The target is the ribosomal processing cysteine protease Prp from Catonella, possibly one domain of it: MIKVVVSVDKNGDYKSIEFSGHALFADYGNDIVCAAVSILALNTLNSIEALCGDEFNAIDNAAKGYLKAEFKGKLSEKADLLMKSLMLGLDGISHEYGKKFITILRQEV

The starting design is an antibody Fv, its heavy chain marked H: and its light chain L:, each numbered sequentially: VH: EVQLVESGGGLVQPGRSLRLSCTTSGFTFSDYDISWFRQAPGKGLEWVGFIVIKKKGSTAEYAAFVKGRFTISRDDSRSIAYLQMTSLKPEDTAVYYCSRDLSLDPNFDYWGQGTLVTVSS VL: DILMTQTPLSLSVTPGQPASISCKSSQSLVDSDGNTHLYWYLQKPGQSPQLLIYEVSKRASGVPERFSGSGSGTDFTLKIRRVEAEDVGVYYCMQDLLLPYTFGQGTKVEIK

Computed backbone of the complex, before any changes:
Amino acid sequence: MIKVVVSVDKNGDYKSIEFSGHALFADYGNDIVCAAVSILALNTLNSIEALCGDEFNAIDNAAKGYLKAEFKGKLSEKADLLMKSLMLGLDGISHEYGKKFITILRQEV
Amino acid sequence: EVQLVESGGGLVQPGRSLRLSCTTSGFTFSDYDISWFRQAPGKGLEWVGFIVIKKKGSTAEYAAFVKGRFTISRDDSRSIAYLQMTSLKPEDTAVYYCSRDLSLDPNFDYWGQGTLVTVSS
Amino acid sequence: DILMTQTPLSLSVTPGQPASISCKSSQSLVDSDGNTHLYWYLQKPGQSPQLLIYEVSKRASGVPERFSGSGSGTDFTLKIRRVEAEDVGVYYCMQDLLLPYTFGQGTKVEIK
């Protein structure tokens, strides 16, 4: 099971996103759900850094299938759109495969 | 009528193996995941593991206290799920239940009557 | 793991009187779609568990109207409006949001 925890403030602004799953980001073999989540997560965070210039702290451990990004303030419009696109993709995977494969939690902070 | 019947329980010595069966009827077995639960005498309920439908690859997940020792499998042609237990310990002593598991609510709506496994010298 | 804490652990009720059981989870049981993964089960003496309530407040098929569930987030309640002799047994709350699925310790309801 892949676990995704997204934190938003009362205004709906993204504060952090955390991914965990033992095959995530590393050895996903034939696990198409792990592959899809890994590509979406990494491409989105890389694009926020390279294309939008927004800053975030990243904590990763690919051997344990873990990644967390903590945003350092309100995201730019472009970075916010990329996060919304990421959540749309993750919601789609979750609805197609079910909570036994991927569970998304939303927290207000 | 929806029915699940566990069988295969009994008295075994520590370190031995036992296979439980969950025989089902009254519903389309191939549409349901199957979960196993247990209840030690006089204690509460614990989730043991599940197996997903064949359409989703028949993958299984386990509670930490049984991982590596228990294996869940399914035979859709016979509408039976199995719990293969190895390296049994006295703390595995419990009534074991199977329940059908929906991807949608309500979950675990029908349970079997249970089968007792006693692990003792 | 999500810890499920029930209170009280034991309850003696005069027939026809109400009963109330509390269940608290160590974290929110709400998923990204807004659904809350909280269930109530009754295990009558010598029987397997039977589903009473799913999604906090929805009664399972055939469950009498005297059973009601409420709550949100981390704090949930099962109420029996007028306890009957057939309601004796152990009541469990359960969550299936995250693995491992976990149960409360159980609340034993007896008639006095």

Every structure and every binding outcome below was computed by a prediction model; none was measured in an assay.

## Trial 1

The mutation was H:aspartate 101 to phenylalanine, in the third heavy-chain loop. H:Asp101 formed a salt bridge with the target's Lys100. The mutation was strongly disfavored by the calculation, and the starting design remained the working design. The model could not place the phenylalanine variant with confidence, so no new contacts can be read. A likely reason is charge: phenylalanine cannot pair with a lysine as an acid does.

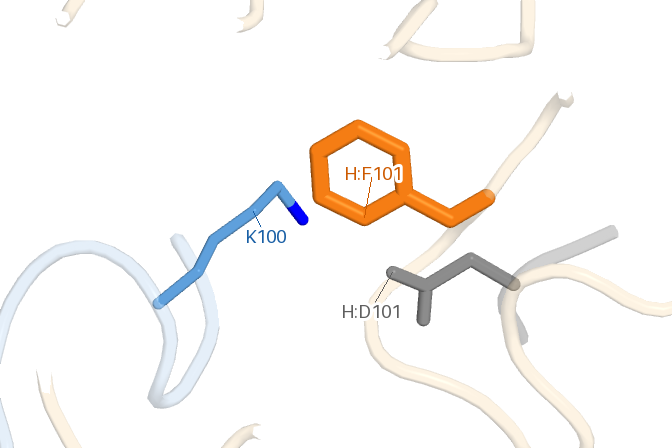
Close-up of H:aspartate 101 to phenylalanine, with the old side chain gray, the new one orange and the target's Lys100 blue. Throughout, dashed lines are the polar contacts of just the one model drawn; the text follows the consensus of the predictions, so the two can differ.

## Trial 2

Two mutations were made together: H:lysine 56 to tyrosine and H:serine 103 to tryptophan. The side chain of H:Lys56, in the second heavy-chain loop, hydrogen-bonded to the backbone of the target's Tyr97 and lay against Phe101. H:Ser103 had no lasting contact with the target. Computed binding went down by a large margin, and the pair was dropped. Neither new residue had a reliable predicted position. The loss of the lysine's contacts may have contributed, but so may the bulk of the tryptophan, and the trial cannot separate them.

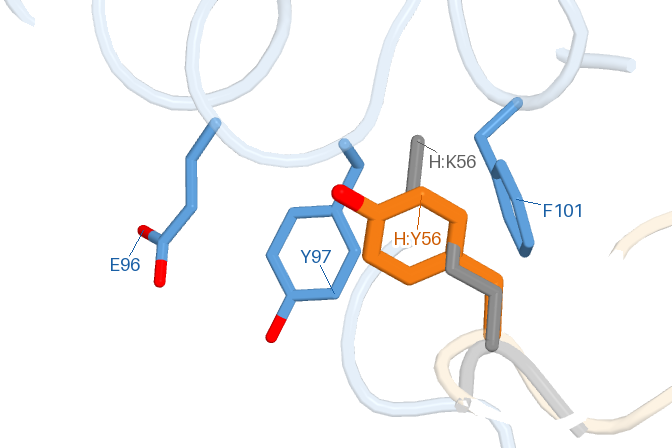
Close-up of H:lysine 56 to tyrosine, the variant laid onto the earlier design's pose, with the target's Glu96, Tyr97 and Phe101.

## Trial 3

H:threonine 59 was changed to alanine and L:leucine 98 to aspartate. H:Thr59 made only a slight contact with the target's Phe101. L:Leu98, in the third light-chain loop, was packed against Lys3, Thr103 and Leu105. The double variant was a far poorer predicted binder, and the working design stayed as it was. Its pose was too uncertain to show what replaced those contacts. Putting a charged side chain where a nonpolar one had met Leu105 is a plausible cause, though the alanine was not tested apart from it.

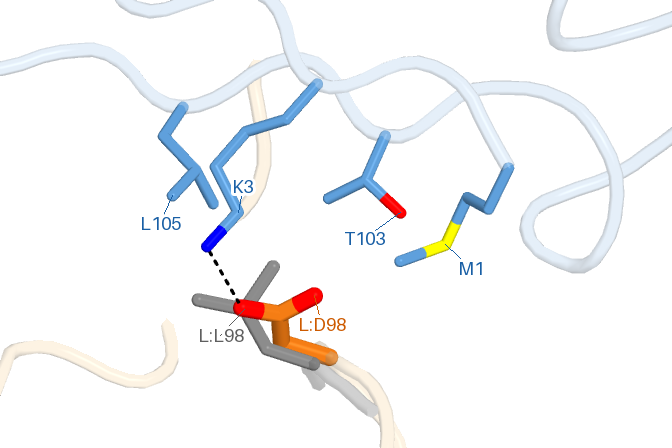
Close-up of L:leucine 98 to aspartate, with the target's Met1, Lys3, Thr103 and Leu105.

## Trial 4

The single mutation was L:tyrosine 101 to histidine, also in the third light-chain loop. L:Tyr101 lightly touched two target lysines, Lys99 and Lys100. Predicted binding was reduced, and the tyrosine was kept. The histidine had no dependable placement in the model. Histidine has a smaller ring and can carry a positive charge, which would be unwelcome beside two lysines; that is an inference, not something the model showed.

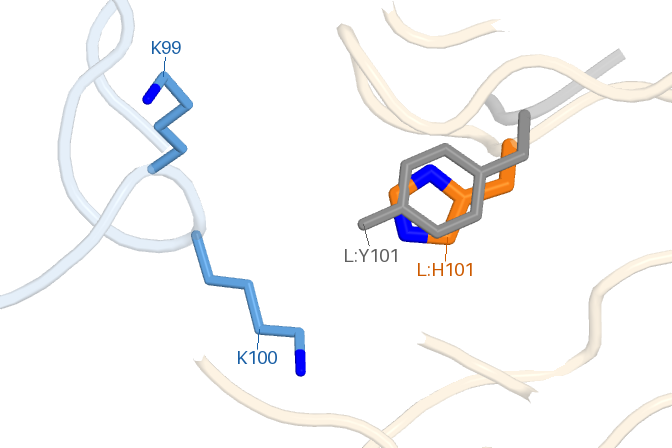
Close-up of L:tyrosine 101 to histidine, with the target's Lys99 and Lys100.

## Trial 5

This trial combined H:leucine 102 to proline with L:serine 32 to phenylalanine. H:Leu102 only grazed the target's Lys100. L:Ser32, in the first light-chain loop, lay against Ile104 and Arg106, and its backbone hydrogen-bonded to both residues. The pair was favored by the calculation, and both mutations entered the working design. L:Phe32 now reached Val6, Met87, Asp91 and Ile104 while keeping the backbone hydrogen bond with Ile104. H:Pro102 had no steady contact, and L:Asp33 came close to Asp91, a residue of like charge. The phenylalanine's larger nonpolar surface probably helped, but the proline's share is unknown.

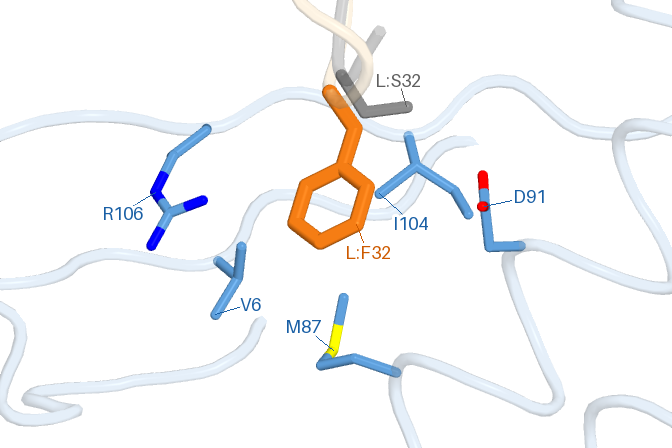
Close-up of L:serine 32 to phenylalanine, with the target's Val6, Met87, Asp91, Ile104 and Arg106.

## Trial 6

L:phenylalanine 32 was returned to serine, and L:aspartate 33 was changed to lysine. The phenylalanine had the contacts just described; L:Asp33 hydrogen-bonded to the target's His95 despite sitting near the acidic Asp91. The double variant was a poorer predicted binder, so neither mutation was kept. L:Ser32 held its hydrogen bonding with Ile104 and lay against Ile104 and Leu105, but no longer reached Val6, Met87 or Asp91. L:Lys33 made only slight contact with Asp91 and His95. Losing the broad aromatic contact may explain the drop, even though the lysine removed a like-charge pairing.

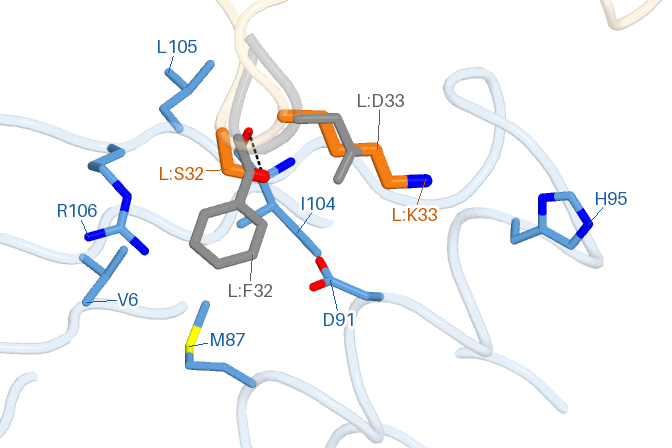
Close-up of L:phenylalanine 32 to serine and L:aspartate 33 to lysine, with the target's Val6, Met87, Asp91, His95, Ile104, Leu105 and Arg106.

## Trial 7

L:leucine 99 was changed to glutamine, alone. This residue of the third light-chain loop lay against the target's Met1. Computed binding went up, and the glutamine joined the working design. It was still in contact with Met1, and no other contact change was seen, so the contacts do not account for the gain. One possibility is that a polar side chain simply suits this spot better.

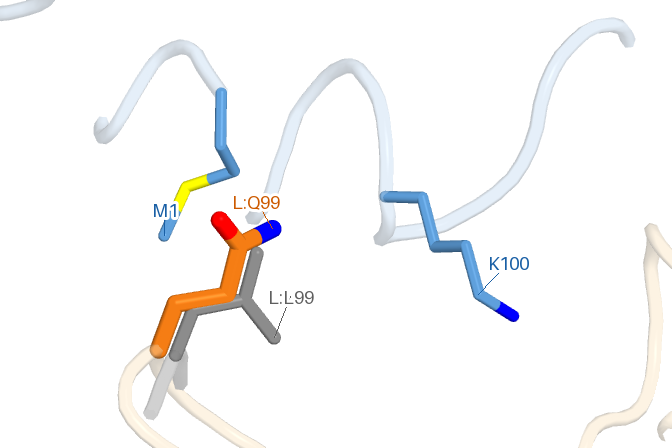
Close-up of L:leucine 99 to glutamine, with the target's Met1 and Lys100.

## Trial 8

The mutation was L:aspartate 33 to glutamate, which keeps the charge and lengthens the side chain. L:Asp33 hydrogen-bonded to the target's His95 and sat near Asp91. The change was expected to hurt binding, and aspartate was retained. Glutamate stayed near Asp91 but lost the hydrogen bond to His95. The extra length seems to have cost the favorable contact while leaving the like-charge one.

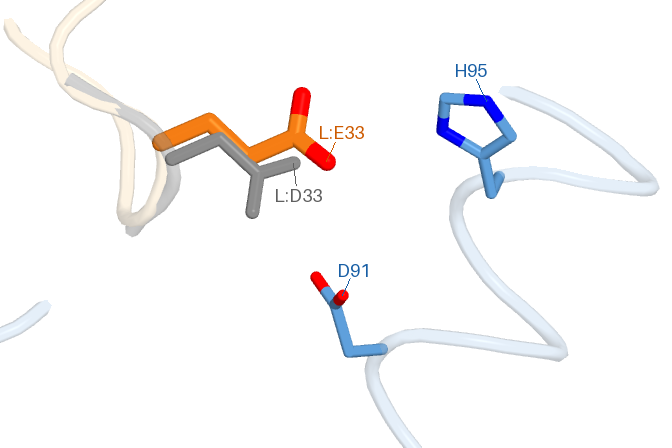
Close-up of L:aspartate 33 to glutamate, with the target's Asp91 and His95.

## Trial 9

H:aspartate 101 was changed to threonine and L:leucine 97 to tyrosine. The aspartate still held its salt bridge with the target's Lys100, and L:Leu97 was packed against Thr103 and Leu105. Predicted binding was greatly reduced, and the working design did not change. The model gave no trustworthy position for either new residue. Threonine has no charge to pair with Lys100, which may be part of the reason, but the tyrosine could equally be at fault.

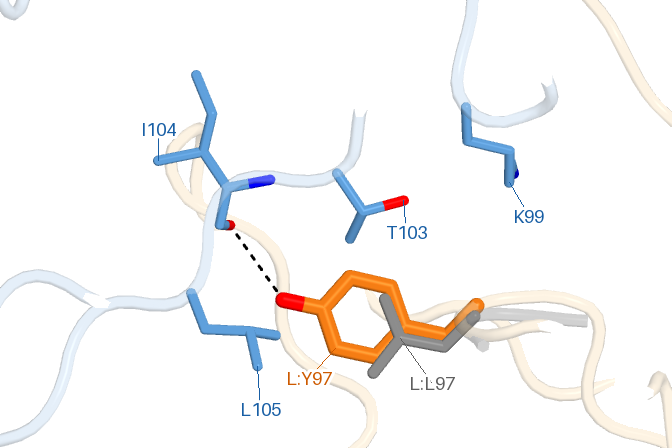
Close-up of L:leucine 97 to tyrosine, with the target's Lys99, Thr103, Ile104 and Leu105.

## Trial 10

Two neighbors in the first light-chain loop were mutated: L:valine 30 to phenylalanine and L:aspartate 31 to isoleucine. The valine lightly touched the target's Leu105, and the aspartate lightly touched Ile104 and Leu105. The calculation disfavored the pair by a wide margin, and it was discarded. Both new residues made the same slight contacts as the old ones. Nearby, L:Phe32 lost Val6 and Asp91, and L:Asp33 lost its hydrogen bond to His95, while the backbone of L:Asp96 gained one to Lys99. The added nonpolar bulk may have disturbed the loop without earning contacts of its own.

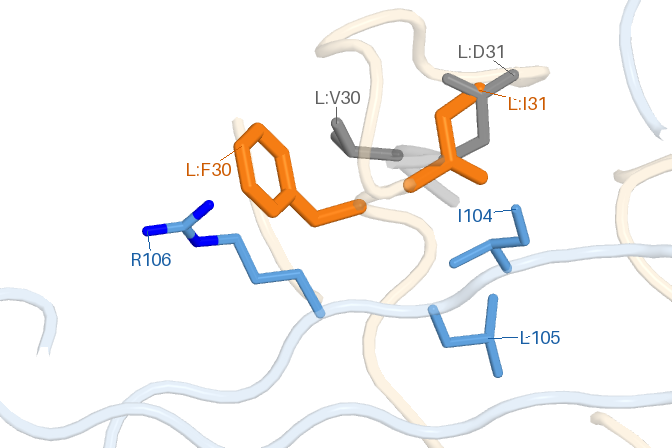
Close-up of L:aspartate 31 to isoleucine and L:valine 30 to phenylalanine, with the target's Ile104, Leu105 and Arg106.

## Trial 11

The mutations were H:valine 52 to methionine and H:serine 103 to asparagine. H:Val52 lay against the target's Lys100 and Phe101; H:Ser103 had no steady contact. Together they made a poorer predicted binder and were not carried forward. Methionine kept both of valine's contacts, and asparagine gained a hydrogen bond to Lys100. L:Asp31 and L:Asp33 also gained salt bridges with Lys99, while H:Lys56 lost its packing on Tyr97 and L:Phe32 its contact with Val6. With gains and losses so mixed, the contacts do not explain the result.

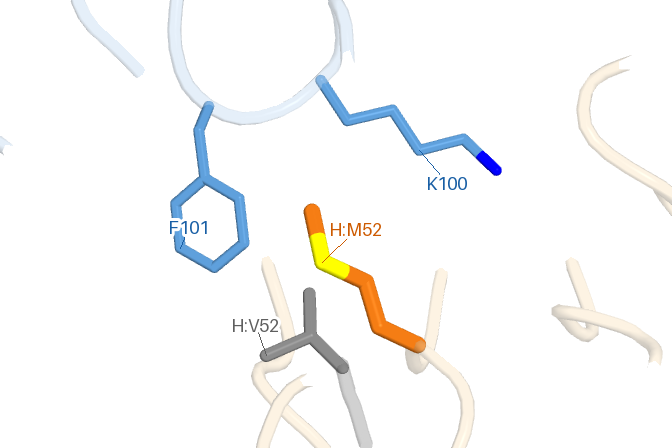
Close-up of H:valine 52 to methionine, with the target's Lys100 and Phe101.

## Trial 12

H:phenylalanine 50 was changed to aspartate and L:aspartate 31 to methionine. H:Phe50 lay against the target's Lys100, and L:Asp31 lightly touched Ile104 and Leu105. Computed binding went down, and both original residues stayed. H:Asp50 formed a salt bridge with Lys100, L:Met31 settled on Lys99, and L:Tyr101 gained a hydrogen bond to Lys99. In exchange, H:Val52 lost its contact with Lys100, and L:Phe32 lost Asp91. An extra acid near Lys100 apparently did not repay what the two changes cost together.

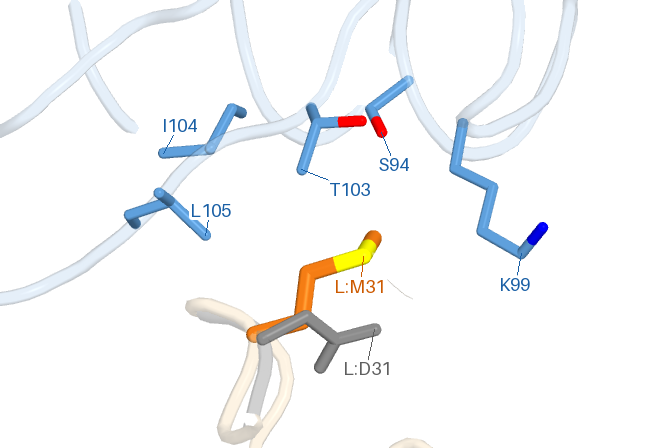
Close-up of L:aspartate 31 to methionine, with the target's Ser94, Lys99, Thr103, Ile104 and Leu105.

## Trial 13

The mutation was H:leucine 104 to alanine, in the third heavy-chain loop. The leucine was packed against the target's Tyr97. Predicted binding was essentially unchanged, and the leucine was kept. Alanine made no steady contact with the target, so the leucine's contact probably contributed little.

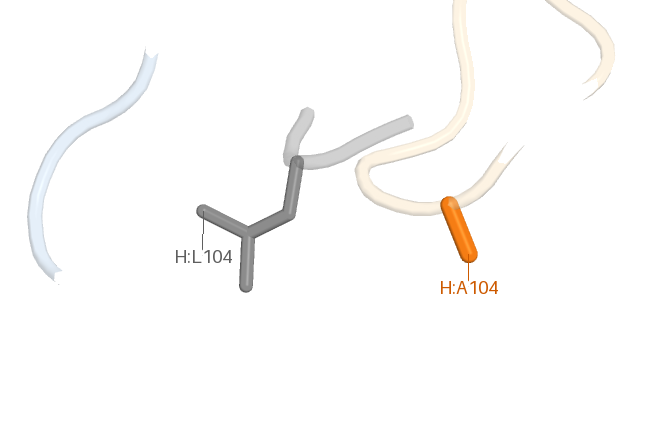
Close-up of H:leucine 104 to alanine, the old binder laid onto the new pose, with no target residue close enough to be drawn.

## Trial 14

H:serine 58 was changed to glycine and H:serine 103 to glutamine. Neither serine had a steady contact with the target. Predicted binding was improved, and both mutations were adopted. Neither new residue touched the target steadily either. Elsewhere, L:His37 gained a hydrogen bond to Lys99 and H:Val52 lost its contact with Lys100. These shifts do not clearly explain the gain, and the two mutations were not separated.

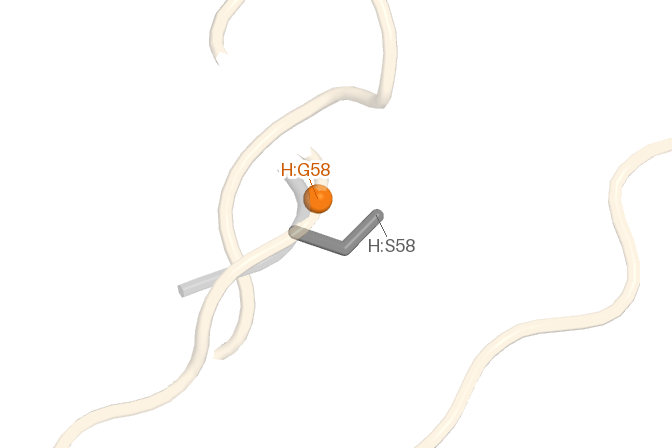
Close-up of H:serine 58 to glycine, with no target residue close enough to be drawn.

## The final design

The best design overall was the one from this last trial, a far better predicted binder than the start. It carries H:glycine 58, H:proline 102, H:glutamine 103, L:phenylalanine 32 and L:glutamine 99: VH: EVQLVESGGGLVQPGRSLRLSCTTSGFTFSDYDISWFRQAPGKGLEWVGFIVIKKKGGTAEYAAFVKGRFTISRDDSRSIAYLQMTSLKPEDTAVYYCSRDPQLDPNFDYWGQGTLVTVSS VL: DILMTQTPLSLSVTPGQPASISCKSSQSLVDFDGNTHLYWYLQKPGQSPQLLIYEVSKRASGVPERFSGSGSGTDFTLKIRRVEAEDVGVYYCMQDLLQPYTFGQGTKVEIK

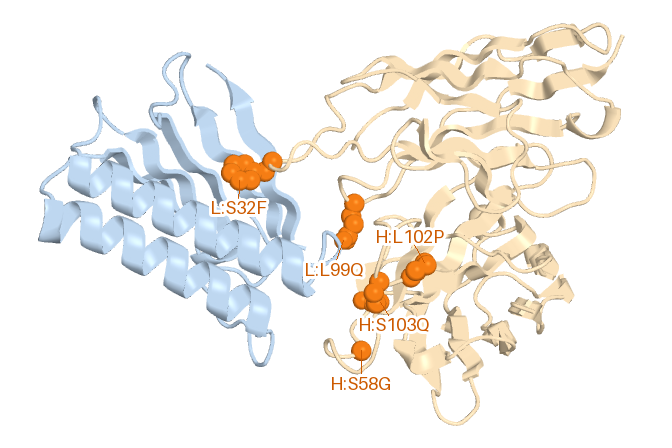
The whole final complex, with the target pale blue, the binder pale orange and the side chains that differ from the start as orange spheres.

## What this target wants from a binder

The predictions favor acids facing the target's paired lysines. H:Asp33 and H:Asp101 meet Lys100, and L:Asp96 meets Lys99. Both replacements of H:Asp101 were strongly disfavored, although one came with a second mutation; the other two acids were never varied. More acid is not automatically better, as H:Asp50 showed, again in company.

At L:32, a large aromatic side chain reaching Val6, Met87 and Ile104 is favored over serine, though a second mutation was present each time. Next to it, L:33 should stay aspartate: glutamate alone was worse, and lysine did not help in its pairing. L:Leu97 and L:Leu98 supply nonpolar contact around Thr103 and Leu105, and the mutations tried there, each in a pair, gave large predicted losses. L:99 favors glutamine over leucine, and L:101 favors tyrosine over histidine.

H:Lys56 is best left in place, with the doubt that it was only tested beside a tryptophan. Nonpolar replacements at L:31 are best avoided, since both pairs containing one did worse. H:104 tolerates alanine, so it matters little to the predicted interface.